This site asks a binder to cover hydrophobic side chains scattered among many acidic ones, on a surface made of helix, strand and loop. The nonpolar parts need burying without leaving the neighboring carboxylates short of partners. The target is a type VI secretion-associated protein from Alphaproteobacteria, possibly a single domain of it.

Target sequence: MPGENLIPGFYGKIPAAGDFVGRSLPSAYVRFWDRWIARNLAPRLAAGPWEERPALRFMLGLDMHGPMTGVVMASTDKAGRSFPLTLAAAPPSAAAEIAVLAASWFVDIEEVGEQARYGEFDADALRDRLAMLPFPAVDGGGEPVRGMVFWIDPFELYDVDPEEPGETLRYLLAGPREVA

The starting design is a 94-residue helical minibinder: MSRRERERRRNRRIISDLLRFARFVRRQRRARRRGESVRSSRYTRRLIDLLDMSDEELEFLIDLFEEAEGHFTDEQRRRIAEALLEVIAEKFRR

Computed backbone of the complex, before any changes:
Amino acid sequence: MPGENLIPGFYGKIPAAGDFVGRSLPSAYVRFWDRWIARNLAPRLAAGPWEERPALRFMLGLDMHGPMTGVVMASTDKAGRSFPLTLAAAPPSAAAEIAVLAASWFVDIEEVGEQARYGEFDADALRDRLAMLPFPAVDGGGEPVRGMVFWIDPFELYDVDPEEPGETLRYLLAGPREVA
Amino acid sequence: MSRRERERRRNRRIISDLLRFARFVRRQRRARRRGESVRSSRYTRRLIDLLDMSDEELEFLIDLFEEAEGHFTDEQRRRIAEALLEVIAEKFRR
Repeated sequence: MPGENLIPGFYGKIPAAGDFVGRSLPSAYVRFWDRWIARNLAPRLAAGPWEERPALRFMLGLDMHGPMTGVVMASTDKAGRSFPLTLAAAPPSAAAEIAVLAASWFVDIEEVGEQARYGEFDADALRDRLAMLPFPAVDGGGEPVRGMVFWIDPFELYDVDPEEPGETLRYLLAGPREVA
Repeated sequence: MSRRERERRRNRRIISDLLRFARFVRRQRRARRRGESVRSSRYTRRLIDLLDMSDEELEFLIDLFEEAEGHFTDEQRRRIAEALLEVIAEKFRR
């Protein structure tokens, strides 16, 4: 599975589409992620201007329909209805070192997502652009993440309880102004 | 934004992320030597502990980028971003 899924896929809303769209992600992952996002991240879009914040980088381990890693960001469909856009790939392993070792890939994926959420790609063009950005063949060698991890900076990884993520997500999404 | 401008921004961002990582590791190591407890997740602590880079090597990288950053061409910046990732990757394999 890992080597076969190095090509990133996406799921969520983009302004070029009238409803939810997705490509190149496993169905079981999409079903889980859709429900988790709808419960935990989508409502927080209404709580503040998430668009002014960087995308969240994430790693899901084997206990969380992983290994999967990528970015999630605020987005809308053609009608302006909000739901986050996720861009993700299956890494060779869910090693925490990926946050640093794949830094260039995360930067590249965030840029593609940024273009997509501003309407620069329809679903097929987004798929084709992502096919140019395979997840790098990096090997962390460390103990894999089993749960759910989020970060913005590659050195500050947050262990997130998928059943009660609220406090950690608040820090990640609200920024220093609200917490300080 | 042109392709050249996007690539310039990309490479600056990669270098910035990695330099911030190096500075963070330096701060954490200094705090530990002072006996200070700094809250961090198990995965963050793992990253710090797995980096097999001496304090001298870490200071050299930080000083190099802080001193020379403004003098790089776009092509040099790209090469530096790639080289930095390779150096760090080698230090995690130990």

However plausible they look, all structures and binding effects here are predictions, not measurements. Mutations are always in the binder, and each mutant is compared with the parent, meaning the best design so far.

R10I changes an arginine in helix 1 that packs against target Asp108 and forms a salt bridge with it. The mutant ranks lower. Ile10 rests on target Val107 and Glu111 instead, which apparently does not make up for the lost charge pair.

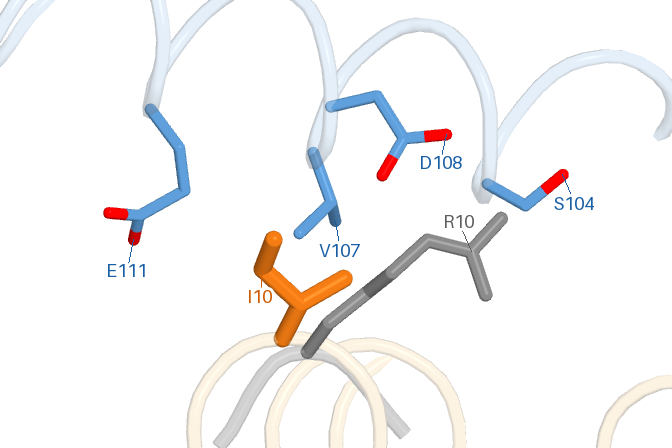
R10I, with the old side chain gray, the new one orange, and target Ser104, Val107, Asp108 and Glu111 blue. Each close-up shows one of several predicted models, with close polar atoms joined by dashes; the description keeps to bonds found in a majority of the models.

S41T alters a loop serine that hydrogen-bonds to the backbone of target Leu157. The ranking hardly moves. Threonine keeps that bond and adds packing on target Leu157 and Tyr158, to no evident benefit, so the parent stays.

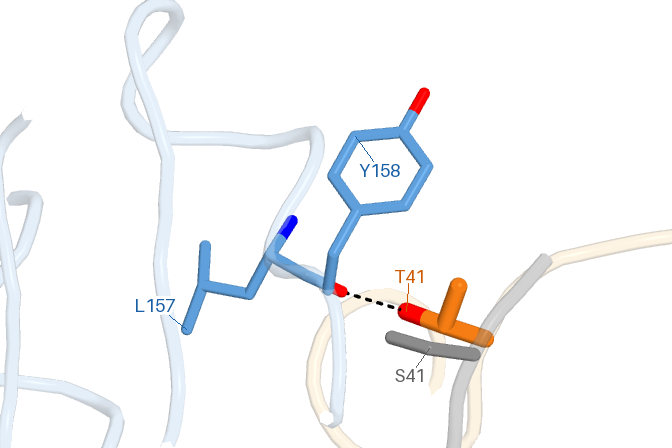
S41T beside target Leu157 and Tyr158.

R20H replaces the helix 1 arginine paired with target Asp153. This mutant also ranks level with the parent and is not kept. His20 packs on target Phe155, perhaps offsetting the missing salt bridge.

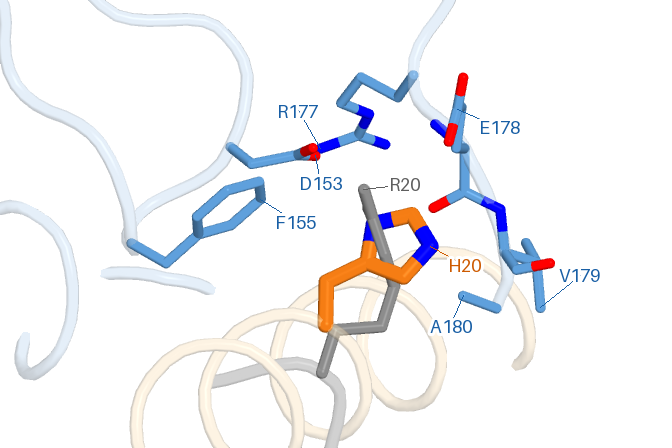
R20H with target Asp153, Phe155 and Arg177 through Ala180.

R10N returns to the partner of target Asp108, and is predicted to destabilize the complex severely. Asn10 hydrogen-bonds to that aspartate and touches target Val107, but it is short and neutral. Both substitutions suggest that the positive charge matters, though the contacts don't explain why asparagine fares worse than isoleucine.

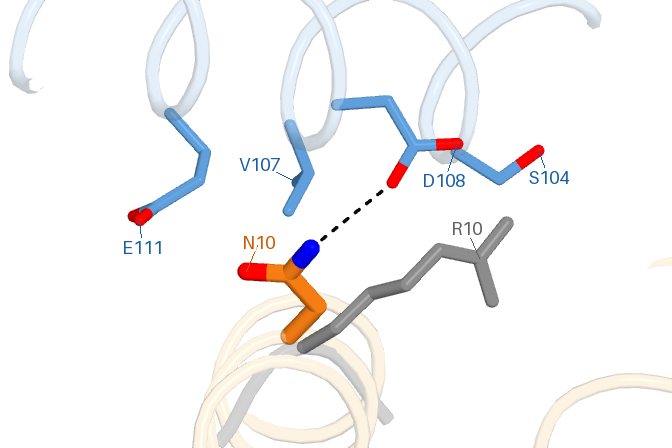
R10N facing target Val107, Asp108 and Glu111.

R13E, R46K and L47D come together. Arg13 lies on target Val107 and pairs with Glu110, close to the like charge of Arg57. In helix 2, Arg46 touches target Gly142 and Glu143, while Leu47 covers target Glu97, Val100 and Leu157. The mutant ranks far lower. It cannot be placed reliably on the target, so its contacts are unknown, but adding carboxylates near acidic and nonpolar groups is a plausible cause.

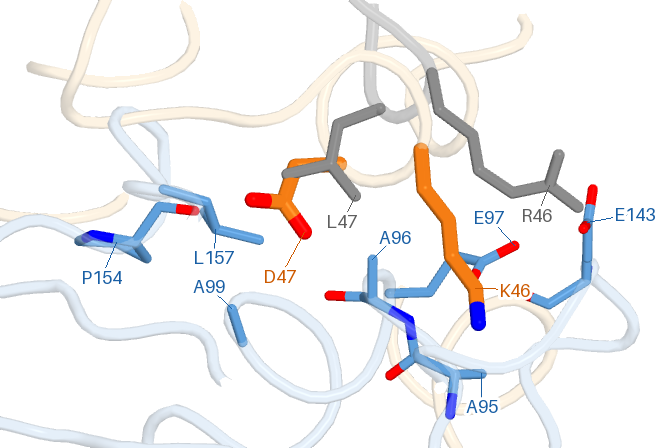
L47D and R46K laid onto the parent's pose, near target Ala96, Glu97, Glu143 and Leu157.

I14T, R42H and R46E affect Ile14, which sits on target Ser104 and Val107; Arg42, which pairs with target Asp159; and Arg46, against target Gly142 and Glu143. Together they are predicted to destabilize the complex. Thr14 only grazes its neighbors, His42 trades the salt bridge for a hydrogen bond to target Glu143, and Glu46 bonds to that glutamate's backbone while bringing a like charge close. Any of these could contribute.

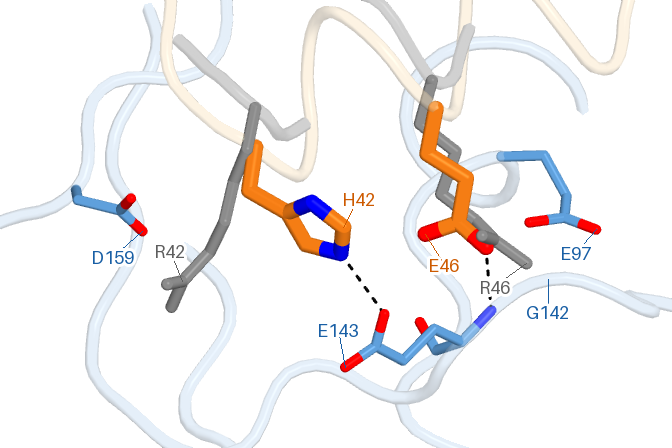
R46E and R42H with target Gly142, Glu143 and Asp159.

R13K, S41R and L85Y change the partner of target Glu110, the serine bonded to target Leu157, and a helix 4 leucine that skims the target helix around Leu101. The result ranks much lower. Lys13 loses the salt bridge yet stays near target Arg57, and Arg41 packs on the target loop without the backbone bond. Those losses probably outweigh Tyr85's new hydrogen bond to the backbone of target Leu101.

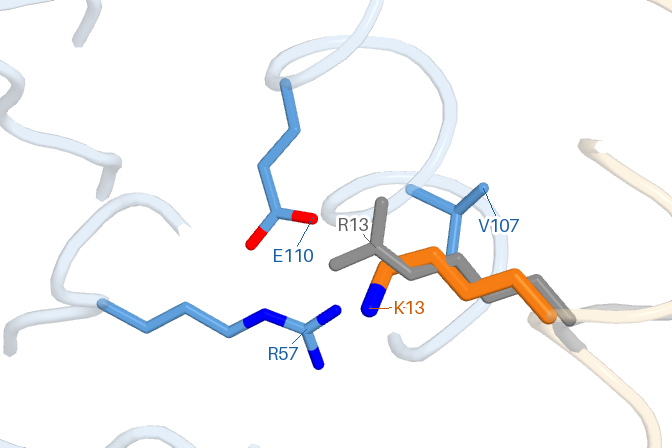
R13K among target Arg57, Val107 and Glu110.

L50R swaps a helix 2 leucine that lies against target Glu97. It is predicted to stabilize the complex, and the mutant becomes the parent. Arg50 still packs there, but adds a salt bridge to that glutamate and a hydrogen bond to the backbone of target Gly140. A long chain with a charged tip seems to suit this polar spot better.

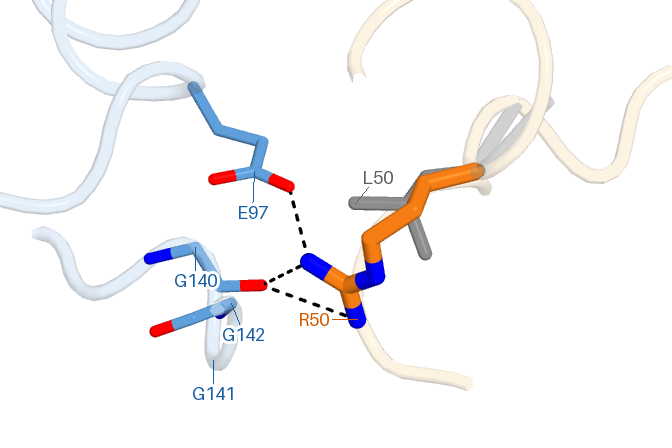
L50R with target Glu97 and Gly140 through Gly142.

R27Q, R42D, I88V and F92Q combine changes at Arg27 and Ile88, which scarcely reach the target, with changes at Arg42, paired with target Asp159, and Phe92, which rests on target Glu97 and Leu101 from helix 4. A large drop in rank follows. Asp42 has no lasting contact and Gln92 keeps only target Leu101, making these the likelier causes.

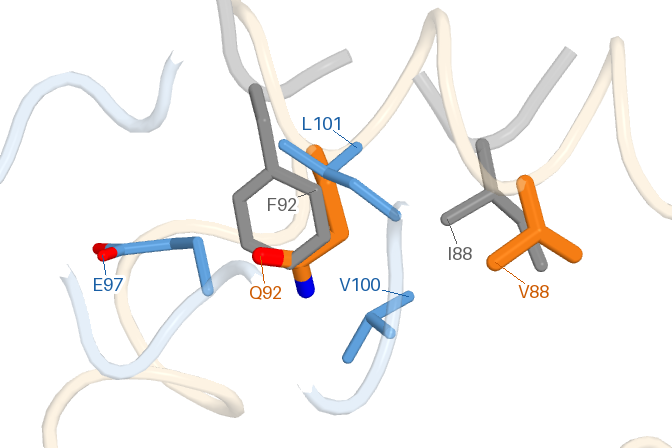
F92Q and I88V near target Glu97, Val100 and Leu101.

D17E, A22L, Y43L and T44G are made together. Asp17 pairs with target Arg57 and touches Pro154, but lies near the like charge of Asp153; Ala22 makes no steady contact. Tyr43 spans target Ala96, Val145, Val149, Leu157 and Asp159, and Thr44 bonds to the backbone of target Leu157. The mutant ranks higher, and all four mutations carry forward. Glu17 keeps its partners while escaping target Asp153, which may be the gain, though no mutation is tested alone. Leu43 retains target Val149 and Leu157, Gly44 gives up the backbone bond, and Leu22 stays off the interface.

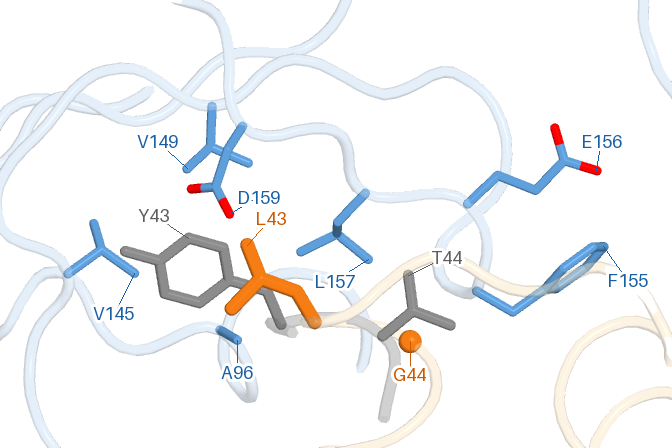
Y43L and T44G with target Ala96, Val145, Val149, Leu157 and Asp159.

R13D, L85Y and F92W revisit Arg13, on target Val107 and Glu110; the lightly engaged Leu85; and Phe92, on target Glu97 and Leu101. The predicted destabilization is large. Both new aromatics reach target Val100, but Asp13 loses steady contact altogether. Its charge is probably unwelcome near target Glu110, although the bulkier rings may share the blame.

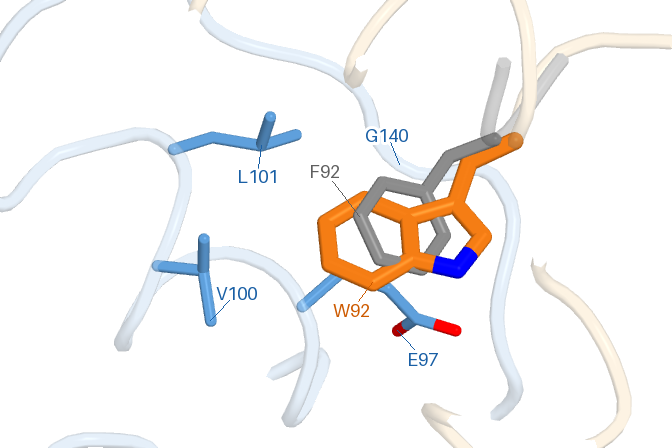
F92W beside target Glu97, Val100 and Leu101.

R13Q, I14N, F24N and R50L replace Arg13 and Ile14 over target Val107, Phe24 on target Phe155, and Arg50 at target Glu97 and Gly140. This mutant ranks far below the parent. Gln13 and Leu50 form no salt bridges, Asn14 leaves target Val107, and Asn24 offers target Phe155 a small polar group in place of a ring. The losses likely add up.

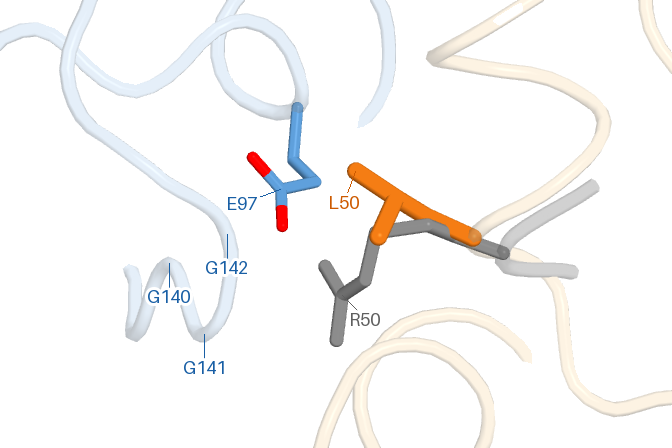
R50L with target Glu97 and Gly140 through Gly142.

L85E puts a charge where leucine brushes target Val100, Leu101, Ala103 and Ser104. Predicted stability is essentially unchanged, and the parent stays. Glu85 hydrogen-bonds to target Ser104 and the nearby backbone, perhaps just repaying the cost of shedding water.

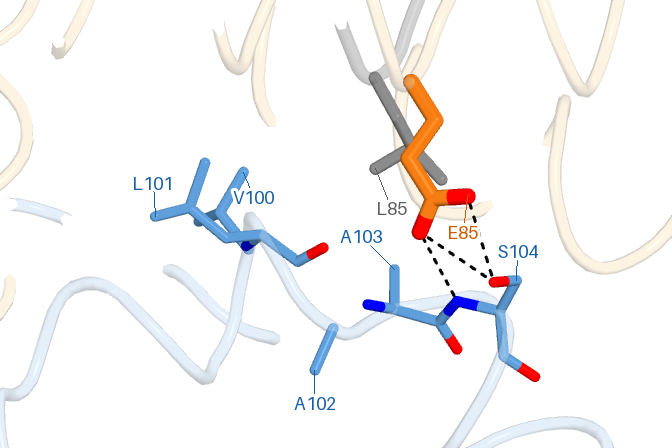
L85E along target Val100 through Ser104.

R13M, L18V and L47Q alter the partner of target Glu110, a leucine just reaching target Val100 and Ala103, and Leu47, now on target Ala96 and Glu97. The combination ranks lower. Met13 keeps target Val107 but cannot form the salt bridge, a possible cause. Val18 falls out of contact, while Gln47 holds its packing and bonds to the backbone of target Ala96.

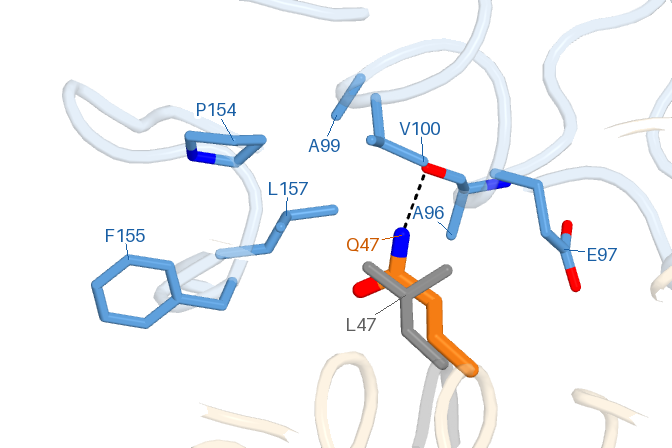
L47Q near target Ala96, Glu97, Val100 and Leu157.

E17V, R20W and R39F replace the partners of target Arg57 and Asp153, along with a loop arginine grazing target Tyr171. They are predicted to destabilize the complex greatly. Trp20 packs on target Asp153 and Pro154, but Val17 makes only slight contact and Phe39 nothing steady. Since R20H was tolerated, suspicion falls on losing the pair with target Arg57, though tryptophan's bulk could also matter.

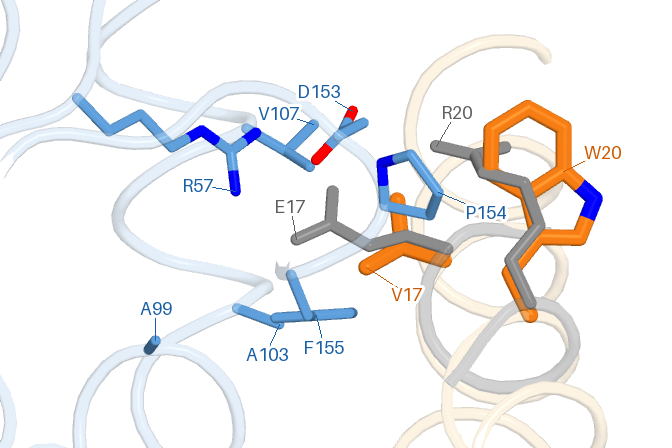
R20W and E17V with target Arg57, Asp153, Pro154 and Phe155.

S41T reappears with L84V and I88L. Ser41 bonds to the backbone of target Leu157 and touches Tyr158; in helix 4, Leu84 has no steady contact and Ile88 skims target Val100 and Leu101. The mutant ranks higher and becomes the parent. Thr41 keeps the bond and packs along target Glu156 through Tyr158. Val84 and Leu88 add no direct packing, but binder Leu43 now meets target Ala96, and binder Ala89 meets target Leu101. S41T alone was neutral on an earlier parent, so subtle repacking may be involved.

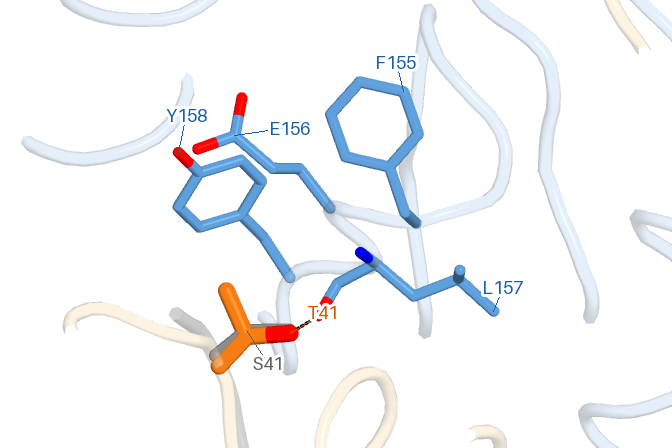
S41T along target Phe155 through Tyr158.

R13Q, E17A and L85K change the partners of target Glu110 and Arg57, plus Leu85, which now packs on target Leu101. The mutant falls below the parent in rank. Gln13 keeps only target Val107 and Ala17 hardly reaches target Pro154. Lys85 hydrogen-bonds to target Ser104, which seems too little to replace the salt bridges.

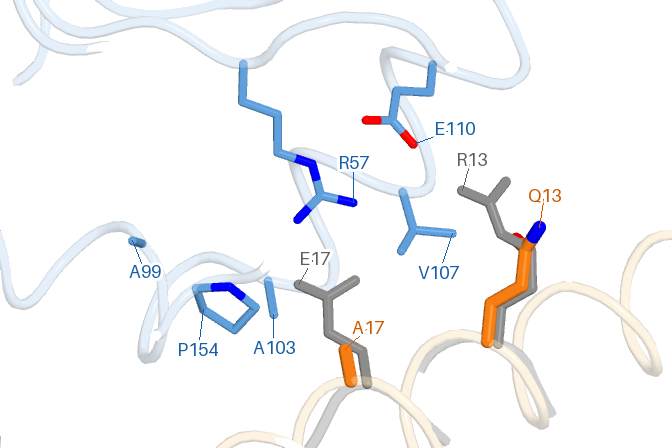
R13Q and E17A with target Arg57, Val107, Glu110 and Pro154.

The best design carries D17E, A22L, S41T, Y43L, T44G, L50R, L84V and I88L. It ranks far higher than the start, with a confidently predicted interface: MSRRERERRRNRRIISELLRFLRFVRRQRRARRRGESVRSTRLGRRLIDRLDMSDEELEFLIDLFEEAEGHFTDEQRRRIAEAVLEVLAEKFRR

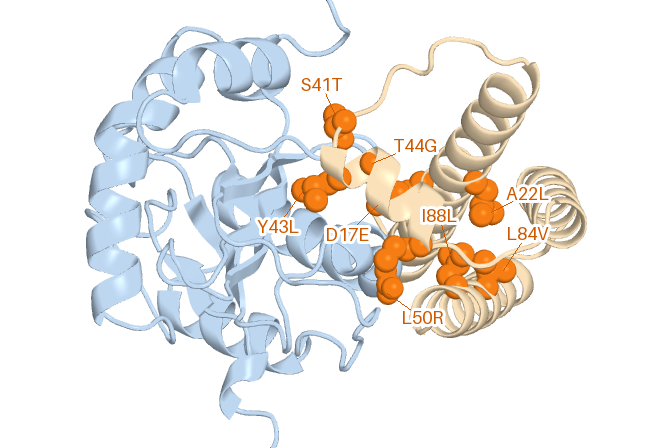
The final complex, with the target pale blue, the binder pale orange and the side chains that differ from the start as orange spheres.

For this target, the predictions favor hydrophobic packing bordered by matched charges. The clearest evidence is for binder Arg10 at target Asp108 and binder Arg50 at target Glu97, both tested singly. Combined mutants also support binder Arg13 at target Glu110, Arg42 at target Asp159, and an acid at position 17 facing target Arg57.

The favored design covers target Val107 with binder Ile14, target Val100 and Phe155 with binder Phe21 and Phe24, and target Leu101 with binder Phe92. Binder Leu43 and Leu47 fill the patch around target Ala96, while a small hydroxyl side chain suits position 41, beside the backbone of target Leu157. Binder positions 20 and 85 tolerate some change. The predictions argue against acids facing the target's carboxylates, small polar groups on its hydrophobic patches, and giving up the salt bridges of binder positions 10, 13 and 17 for extra packing or a neutral hydrogen bond.